Side-chain recognition between a minibinder and a Caballeronia response regulator

The target was a response regulator from the bacterium Caballeronia, or possibly one domain of that protein. Its binding site comprised a strand, the neighbouring helices and loops, and a tryptophan-bearing stretch near the N-terminus.

Target sequence: MVTEQWNWTQRPLKHLARVLIVDDYRGAAVATAECLSLEGIHTRVAGGCAEALEIVRHWVPDVILLDLMMPQRDGFDTARAIRESAAASGAFICAYTAKHDGFITRSPDSALFDGYFRKGASPERLVAFLRHLSFSDSKAVEAH

Starting sequence of the 78-residue helical binder: MLKKITWEEAKEFFKEAYIELRALGYTEPDEEDVDFVTINAVLMAERNGYEVTEKDIERLYKEADELMEKVDKELAAQ

In silico complex, binder last:
């Protein structure tokens, strides 16, 4: 039995308009952002925590694709800082990494994340995932 | 605050995550898709206030194929 607070359906994206990719491997992140932009998803790239926080002050993303393979737990620190921010604390934070070795679920900070998606999967799968997040919202939270 | 997840609850989160994967159009899951389902099931359980242990996670990975096959049979019967 699953509670009424299934996160994908309890944090609906009203419009999938803005995605922030946080990844120090900037070349691949920019290529992904270009693919998403062709699909009508406004996408920005930050190379680390400081850049991500500066962006979210003036541009509030709906989804943050956050790489956890950045040095020194910078991905977990970024997720925490976003949750503490006034503007972006409600964003869907997706753990977005090529390799996890179980550390996503073993970390006490795993609760900062709303979902997981494998970096390196096809752009088509990523677009489908992101659109699924927005499509699901119309049924999950409305009682009217 | 955190309540210990039962095995039945863990299976339900896994099955729901797999149904989401199927809704994305994946019909033949591979090992990377097992990671997708398992990790998302654990994250969602934790966001719903459950404590999920390493043994729970190991068991989900061990039983993933059986759980997915059961969902596939249920979907095919619709």
């Amino acid at each position: 039995m699953v509670t009424e607070q299934w996160n994908w359906t309890q944090r609906p994206l009203k419009h999938l308009a803005r995605v922030l990719i946080v990844d120090d491997y900037r070349g691949a992140a920019v290529a992904t952002a270009e693919c998403l932009s062709l699909e009508g998803i406004h996408t920005r790239v930050a190379g680390g925590c400081a850049e991500a926080l500066e962006i979210v002050r003036h541009w509030v993303p709906d989804v943050i694709l956050l790489d956890l393979m950045m040095p020194q737990r910078d991905g977990f620190d970024t997720a925490r800082a976003i949750r503490e921010s006034a503007a972006a604390s409600g964003a869907f934070i997706c753990a977005y990494t090529a390799k996890h070795d179980g550390f996503i679920t073993r970390s006490p900070d795993s609760a900062l994340f709303d979902g997981y998606f494998r970096k390196g999967a096809s752009p088509e799968r990523l677009v489908a995932f992101l659109r699924h997040l927005s499509f699901s919202d119309s049924k999950a939270v409305e009682a009217h | 605050m955190l309540k210990k997840i039962t095995w039945e609850e863990a299976k339900e989160f896994f099955k729901e995550a797999y149904i989401e994967l199927r809704a994305l159009g994946y019909t033949e899951p591979d090992e990377e898709d097992v990671d997708f389902v398992t990790i998302n099931a654990v994250l969602m359980a934790e966001r719903n206030g459950y404590e999920v242990t390493e043994k729970d996670i190991e068991r989900l990975y061990k039983e993933a194929d059986e759980l997915m096959e059961k969902v596939d049979k249920e979907l095919a019967a619709q």

All structures and effects reported here came from computational prediction, and real binding may differ. Each step introduced one or more mutations into the parent sequence, meaning the best binder design up to that point.

Step 1. D35Q, in binder helix 2, was expected to hurt severely. The aspartate had only grazed target H100 and Y116, yet with glutamine the binder could not be placed reliably. The lost negative charge may have mattered, but such faint contacts did not explain the result. D35 was retained.

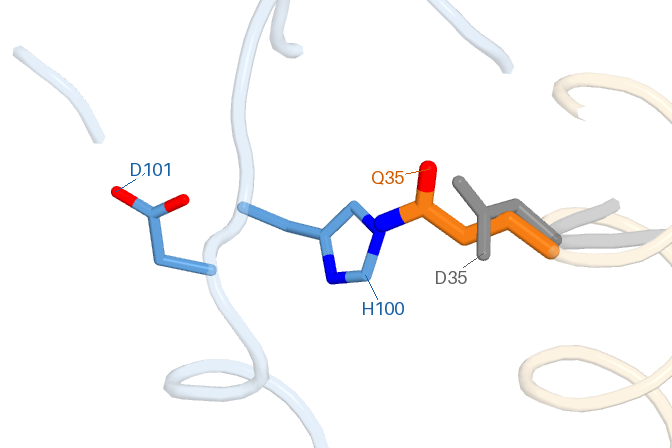
D35Q laid onto the parent's pose near target H100 and D101, with the old side chain gray, the new one orange and target residues blue. Here and below, any dashes link polar atoms that lie close in one sampled model; the text goes by what most predictions agree on, which may be fewer bonds.

Step 2. Together, F13Y, D35R, L43I and E54I were expected to hurt greatly. In the parent, F13 had rested on target W6, L43 had lain against target S110 and G115, and E54 had formed a salt bridge with target R106. The variant had no dependable binding mode and was dropped. Losing D35 again may have contributed, although no single mutation could be blamed.

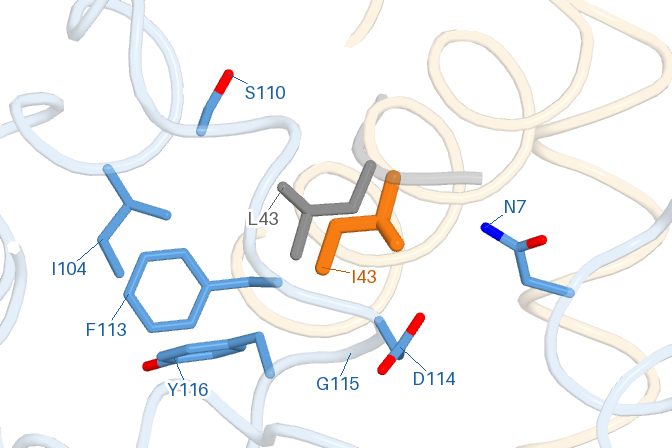
L43I, with the variant laid onto the parent's pose, among target I104, S110, F113, G115 and Y116.

Step 3. M44R, in helix 2, was expected to make little difference. Methionine had touched W6, N7 and W8 in the target's N-terminal loop, whereas arginine kept only N7. Packing against the tryptophans from this position therefore seemed dispensable, but with nothing gained, M44 stayed.

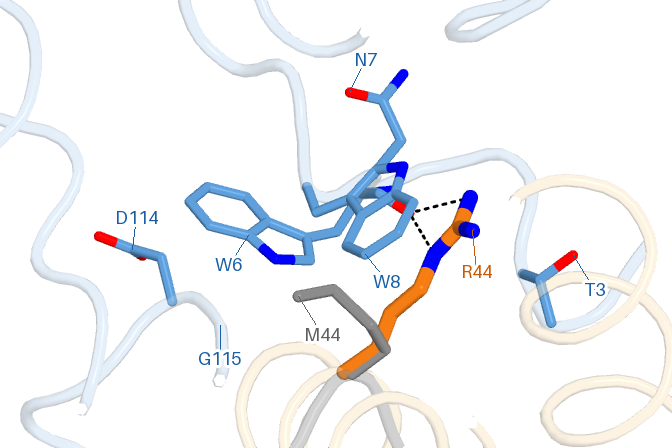
M44R beside target W6, N7 and W8.

Step 4. L43F was expected to hurt. Phenylalanine kept the leucine's contacts with target S110 and G115 and added I104, F113 and Y116, while binder R47 reached target Q10. More contact did not make a better design, perhaps because the rigid ring crowded a space suited to leucine. The parent sequence was unchanged.

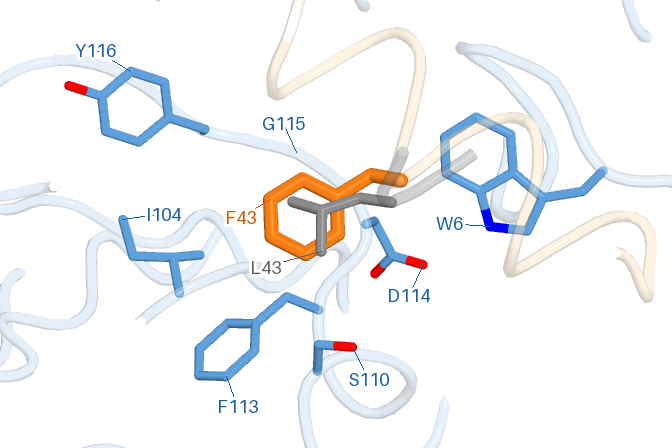
L43F among target I104, S110, F113, G115 and Y116.

Step 5. F36W, also in helix 2, was expected to hurt badly and was discarded. Phenylalanine had nestled among the target aromatics W8, F117 and F129, but the tryptophan variant found no convincing placement. Its larger ring system probably did not fit there.

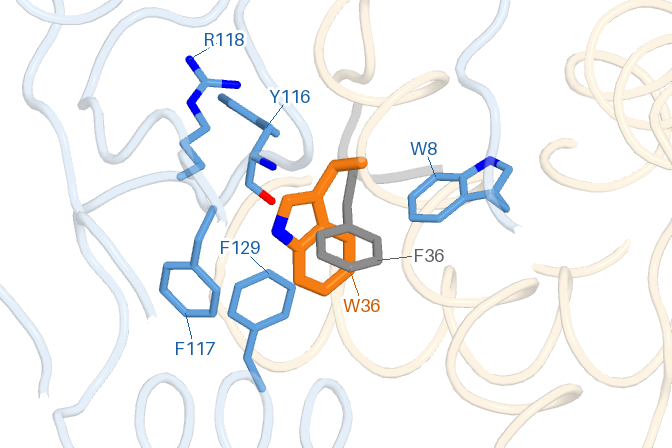
F36W with target W8, F117 and F129.

Step 6. E46R was expected to help, and it entered the parent sequence. Glutamate at this helix 2 position had made a hydrogen bond to target S110. Arginine preserved that link, lay against target T105 and bonded to its backbone. A long side chain tipped with hydrogen-bond donors is well suited to reaching a backbone carbonyl, which plausibly accounted for the gain.

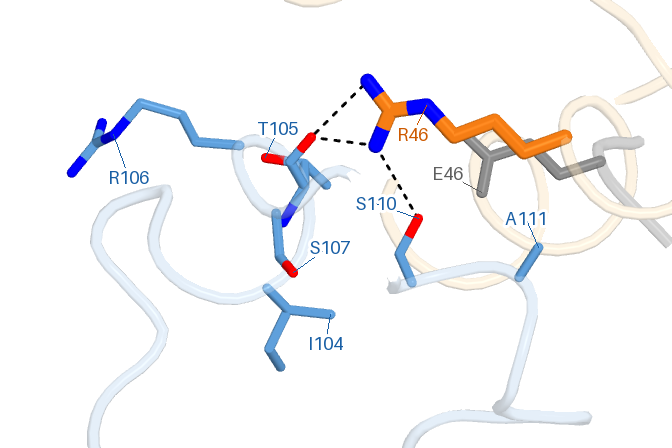
E46R near target T105, R106 and S110.

Step 7. At the same position, R46Y was expected to hurt severely. The arginine that had bonded to target T105 and S110 was gone, and no trustworthy complex emerged. Because glutamate had been tolerated without reaching T105, the stiff aromatic ring was probably a liability in itself. R46 was kept.

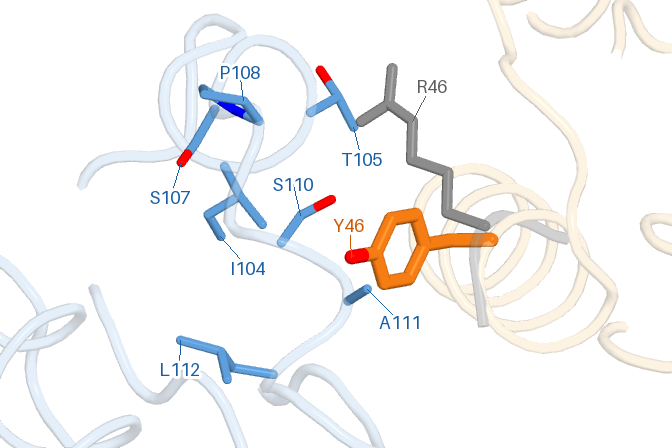
R46Y laid onto the parent's pose beside target T105, S110 and A111.

Step 8. E16R, in helix 1, was expected to help and was carried forward. Glutamate had leaned on target W6, and arginine touched both W6 and T3. Its longer reach, or the attraction between a cation and a tryptophan ring, may have supplied the advantage.

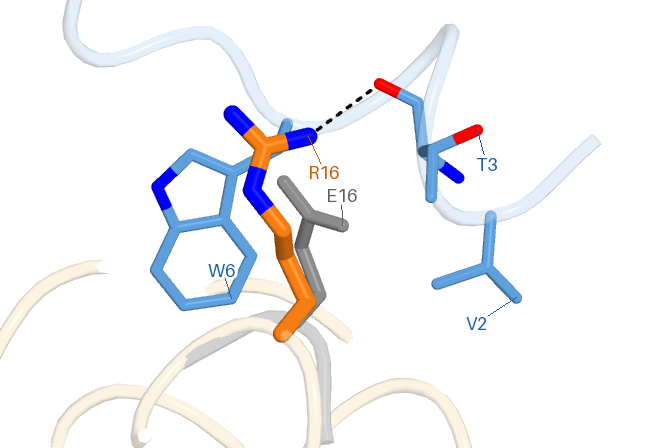
E16R with target V2, T3 and W6.

Step 9. One helical turn along, E20R was expected to hurt greatly. Glutamate had contacted target W6 and W8 and hydrogen-bonded to H132. Arginine touched W8 and H132 without that bond, and binder F13 and A17 lost their contacts with target V2 and W6, respectively. Binder R47 gained a bond to the backbone of target A111 but approached the like-charged target R83. A long cation apparently suited position 20 poorly, and the mutation was rejected.

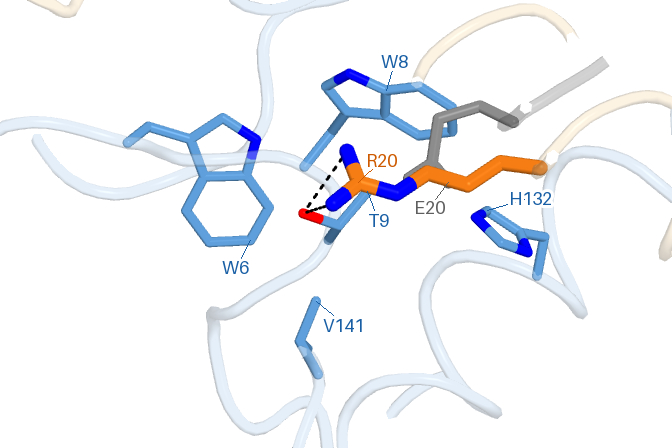
E20R near target W6, W8 and H132.

Step 10. N40V, in helix 2, was expected to hurt badly. Asparagine had sat against target W8 and Y116 and hydrogen-bonded to the Y116 backbone in the strand. With valine, the binder's placement became uncertain. Valine's side chain cannot make that bond and is also a modest helix former, so either property could have been responsible. N40 remained.

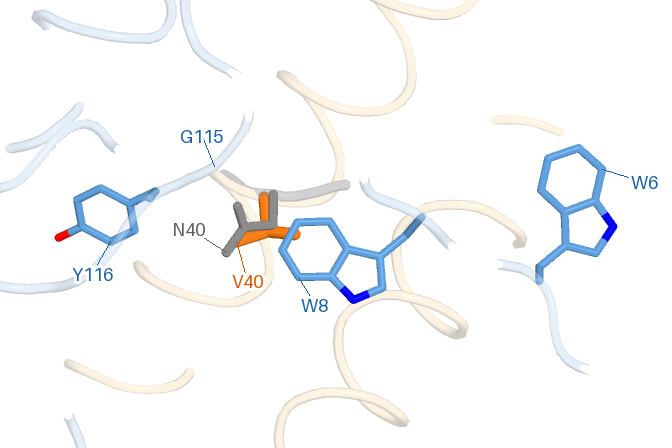
N40V beside target W8, G115 and Y116.

Step 11. The combination of E20L, L24M, Y26V and N48R was expected to help, and it became the parent sequence. L20 gave up the glutamate's hydrogen bond and its contact with target W6, settling against target W8, F129 and H132. M24 kept target A128 and F129 but exchanged H132 for R125. In the binder loop, V26 still touched target R125 without the tyrosine's hydrogen bond. N48 had bonded to the backbone of target Q5, whereas R48 merely brushed target W8. The binder also shifted: A23 met target H132, L43 met target I104, and R47 neared target R83, while F13, A17 and F36 parted from target V2, W6 and F117, respectively. Better nonpolar coverage around target F129 was a plausible cause, but the mutations were not tested separately.

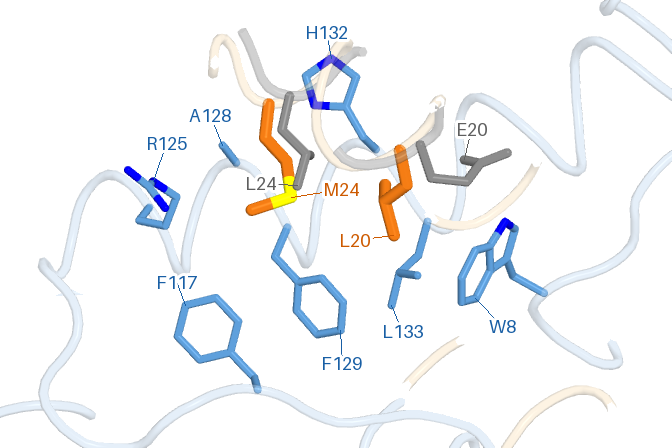
E20L and L24M with target W8, R125, A128, F129 and H132.

Step 12. F36Y was expected to hurt severely and was not adopted. Either ring touched target F129, although binder V26 lost its contact with target R125 in the variant. That small difference hardly explained so large a penalty. Taken with F36W, it suggested a snug nonpolar site with little tolerance for extra bulk or a polar group.

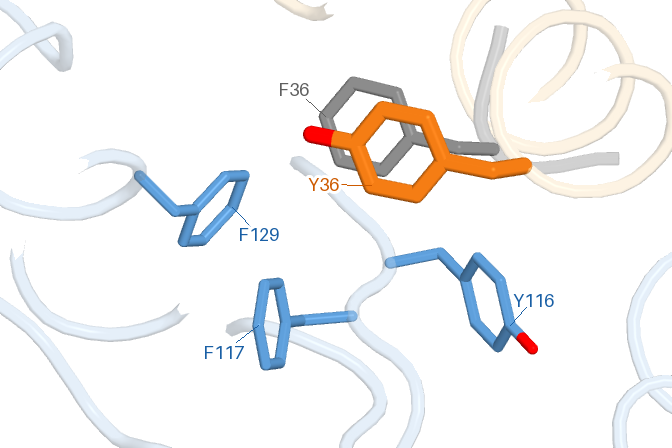
F36Y beside target Y116, F117 and F129.

Step 13. E32D, in helix 2, was expected neither to help nor to hurt. Both acids lay against target R118 and formed a salt bridge with it, so side-chain length seemed unimportant while the charge pair survived. The parent sequence kept E32.

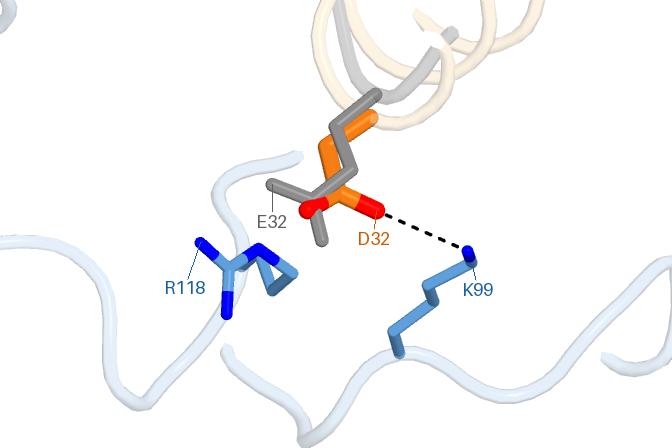
E32D with target K99 and R118.

Step 14. R47F was expected to hurt. Arginine had touched target R83 and D114, forming a salt bridge with the latter, whereas phenylalanine found no lasting partner. The binder moved, pairing E54 with target R106 but separating L43 from target I104. The bridge to D114 apparently outweighed any repulsion from R83, and R47 stayed.

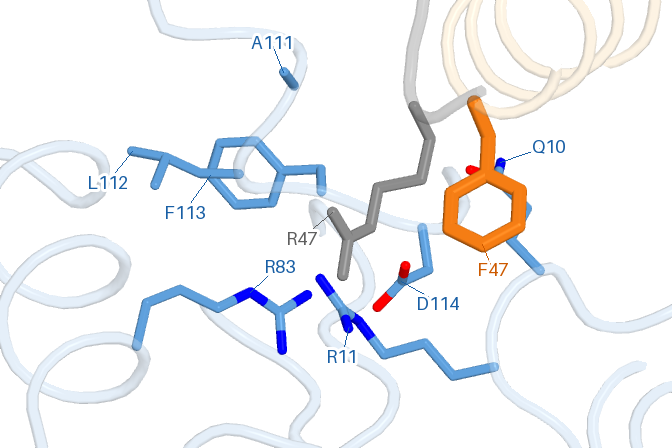
R47F near target R83, A111 and D114.

Step 15. L20H was expected to leave matters much as they were. Histidine retained target W8 and H132, added L133, and replaced packing against F129 with a hydrogen bond to its backbone. The position thus seemed to accept a medium-sized, largely uncharged residue, whether polar or not. Binder R47 lost some packing against target D114, and L20 was retained.

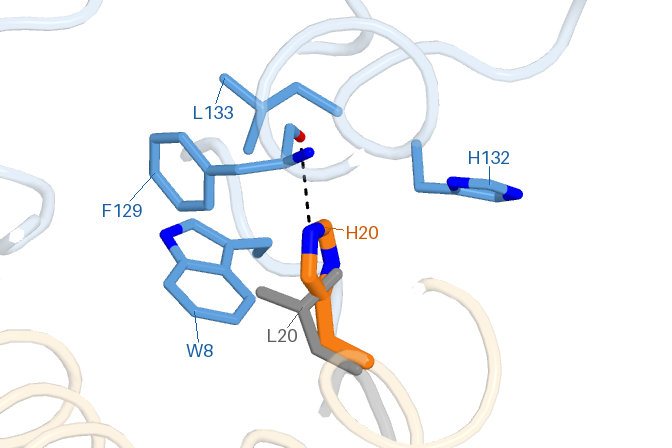
L20H among target W8, F129, H132 and L133.

Step 16. L43K was expected to hurt greatly and was set aside. Leucine had fitted against target I104, S110, G115 and Y116. Lysine instead bonded to the backbones of target I104, S110 and F113 and touched D114. As the binder shifted, M24 gained target F117, R47 moved away from target R83, and I57 lost target T105. The new hydrogen bonds probably could not repay the cost of burying a charge and giving up the leucine's packing.

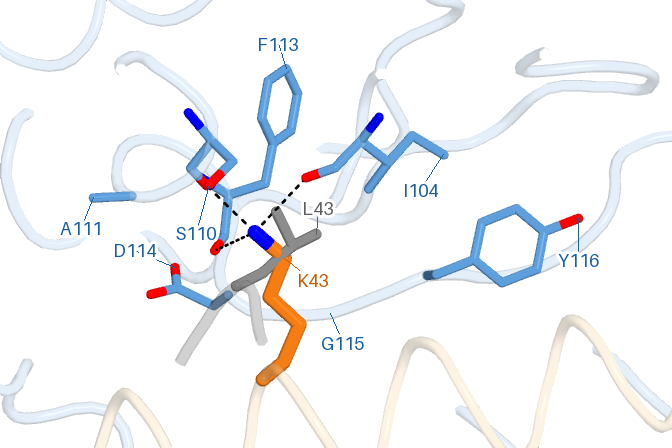
L43K with target I104, S110, F113 and D114.

The best design overall was that of step 11, which carried E16R, E20L, L24M, Y26V, E46R and N48R. Together these mutations were expected to help greatly relative to the start, and the interface was predicted with confidence.

Final sequence: MLKKITWEEAKEFFKRAYILLRAMGVTEPDEEDVDFVTINAVLMARRRGYEVTEKDIERLYKEADELMEKVDKELAAQ

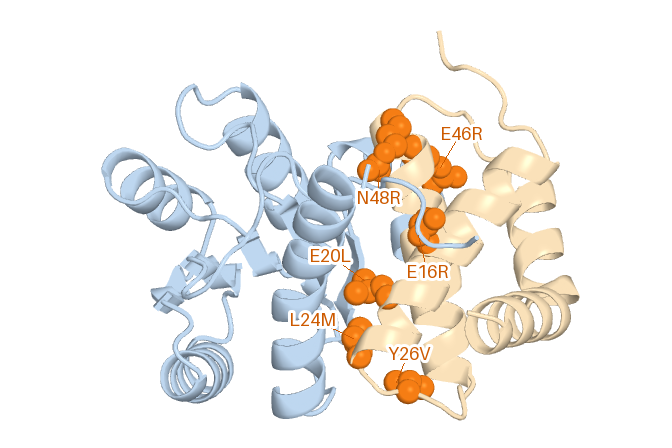
The whole final complex, with the target pale blue, the binder pale orange and the side chains that differ from the start as orange spheres.

Against this target, the predictions favored an interface centred on binder helix 2, with phenylalanine at 36 against target F129, asparagine at 40 bonded to the target Y116 backbone, and leucine at 43 beside target I104 and G115. Around that core they favored arginine at 46 for target T105 and S110, arginine at 47 for target D114, and either acid at 32 for target R118. Binder D33 paired with target R125 but was never varied, and D35 was preferred for reasons the contacts left unclear. On helix 1, the favored pattern was arginine at 16 beside target W6 and leucine or histidine at 20, with M24, like V26 and R48 further along the chain, supported only as part of a group. The predictions disfavored larger or more polar rings at 36, valine at 40, aromatic replacements at 43, 46 and 47, and a long positive side chain at 20 or 43, even where a replacement added contacts.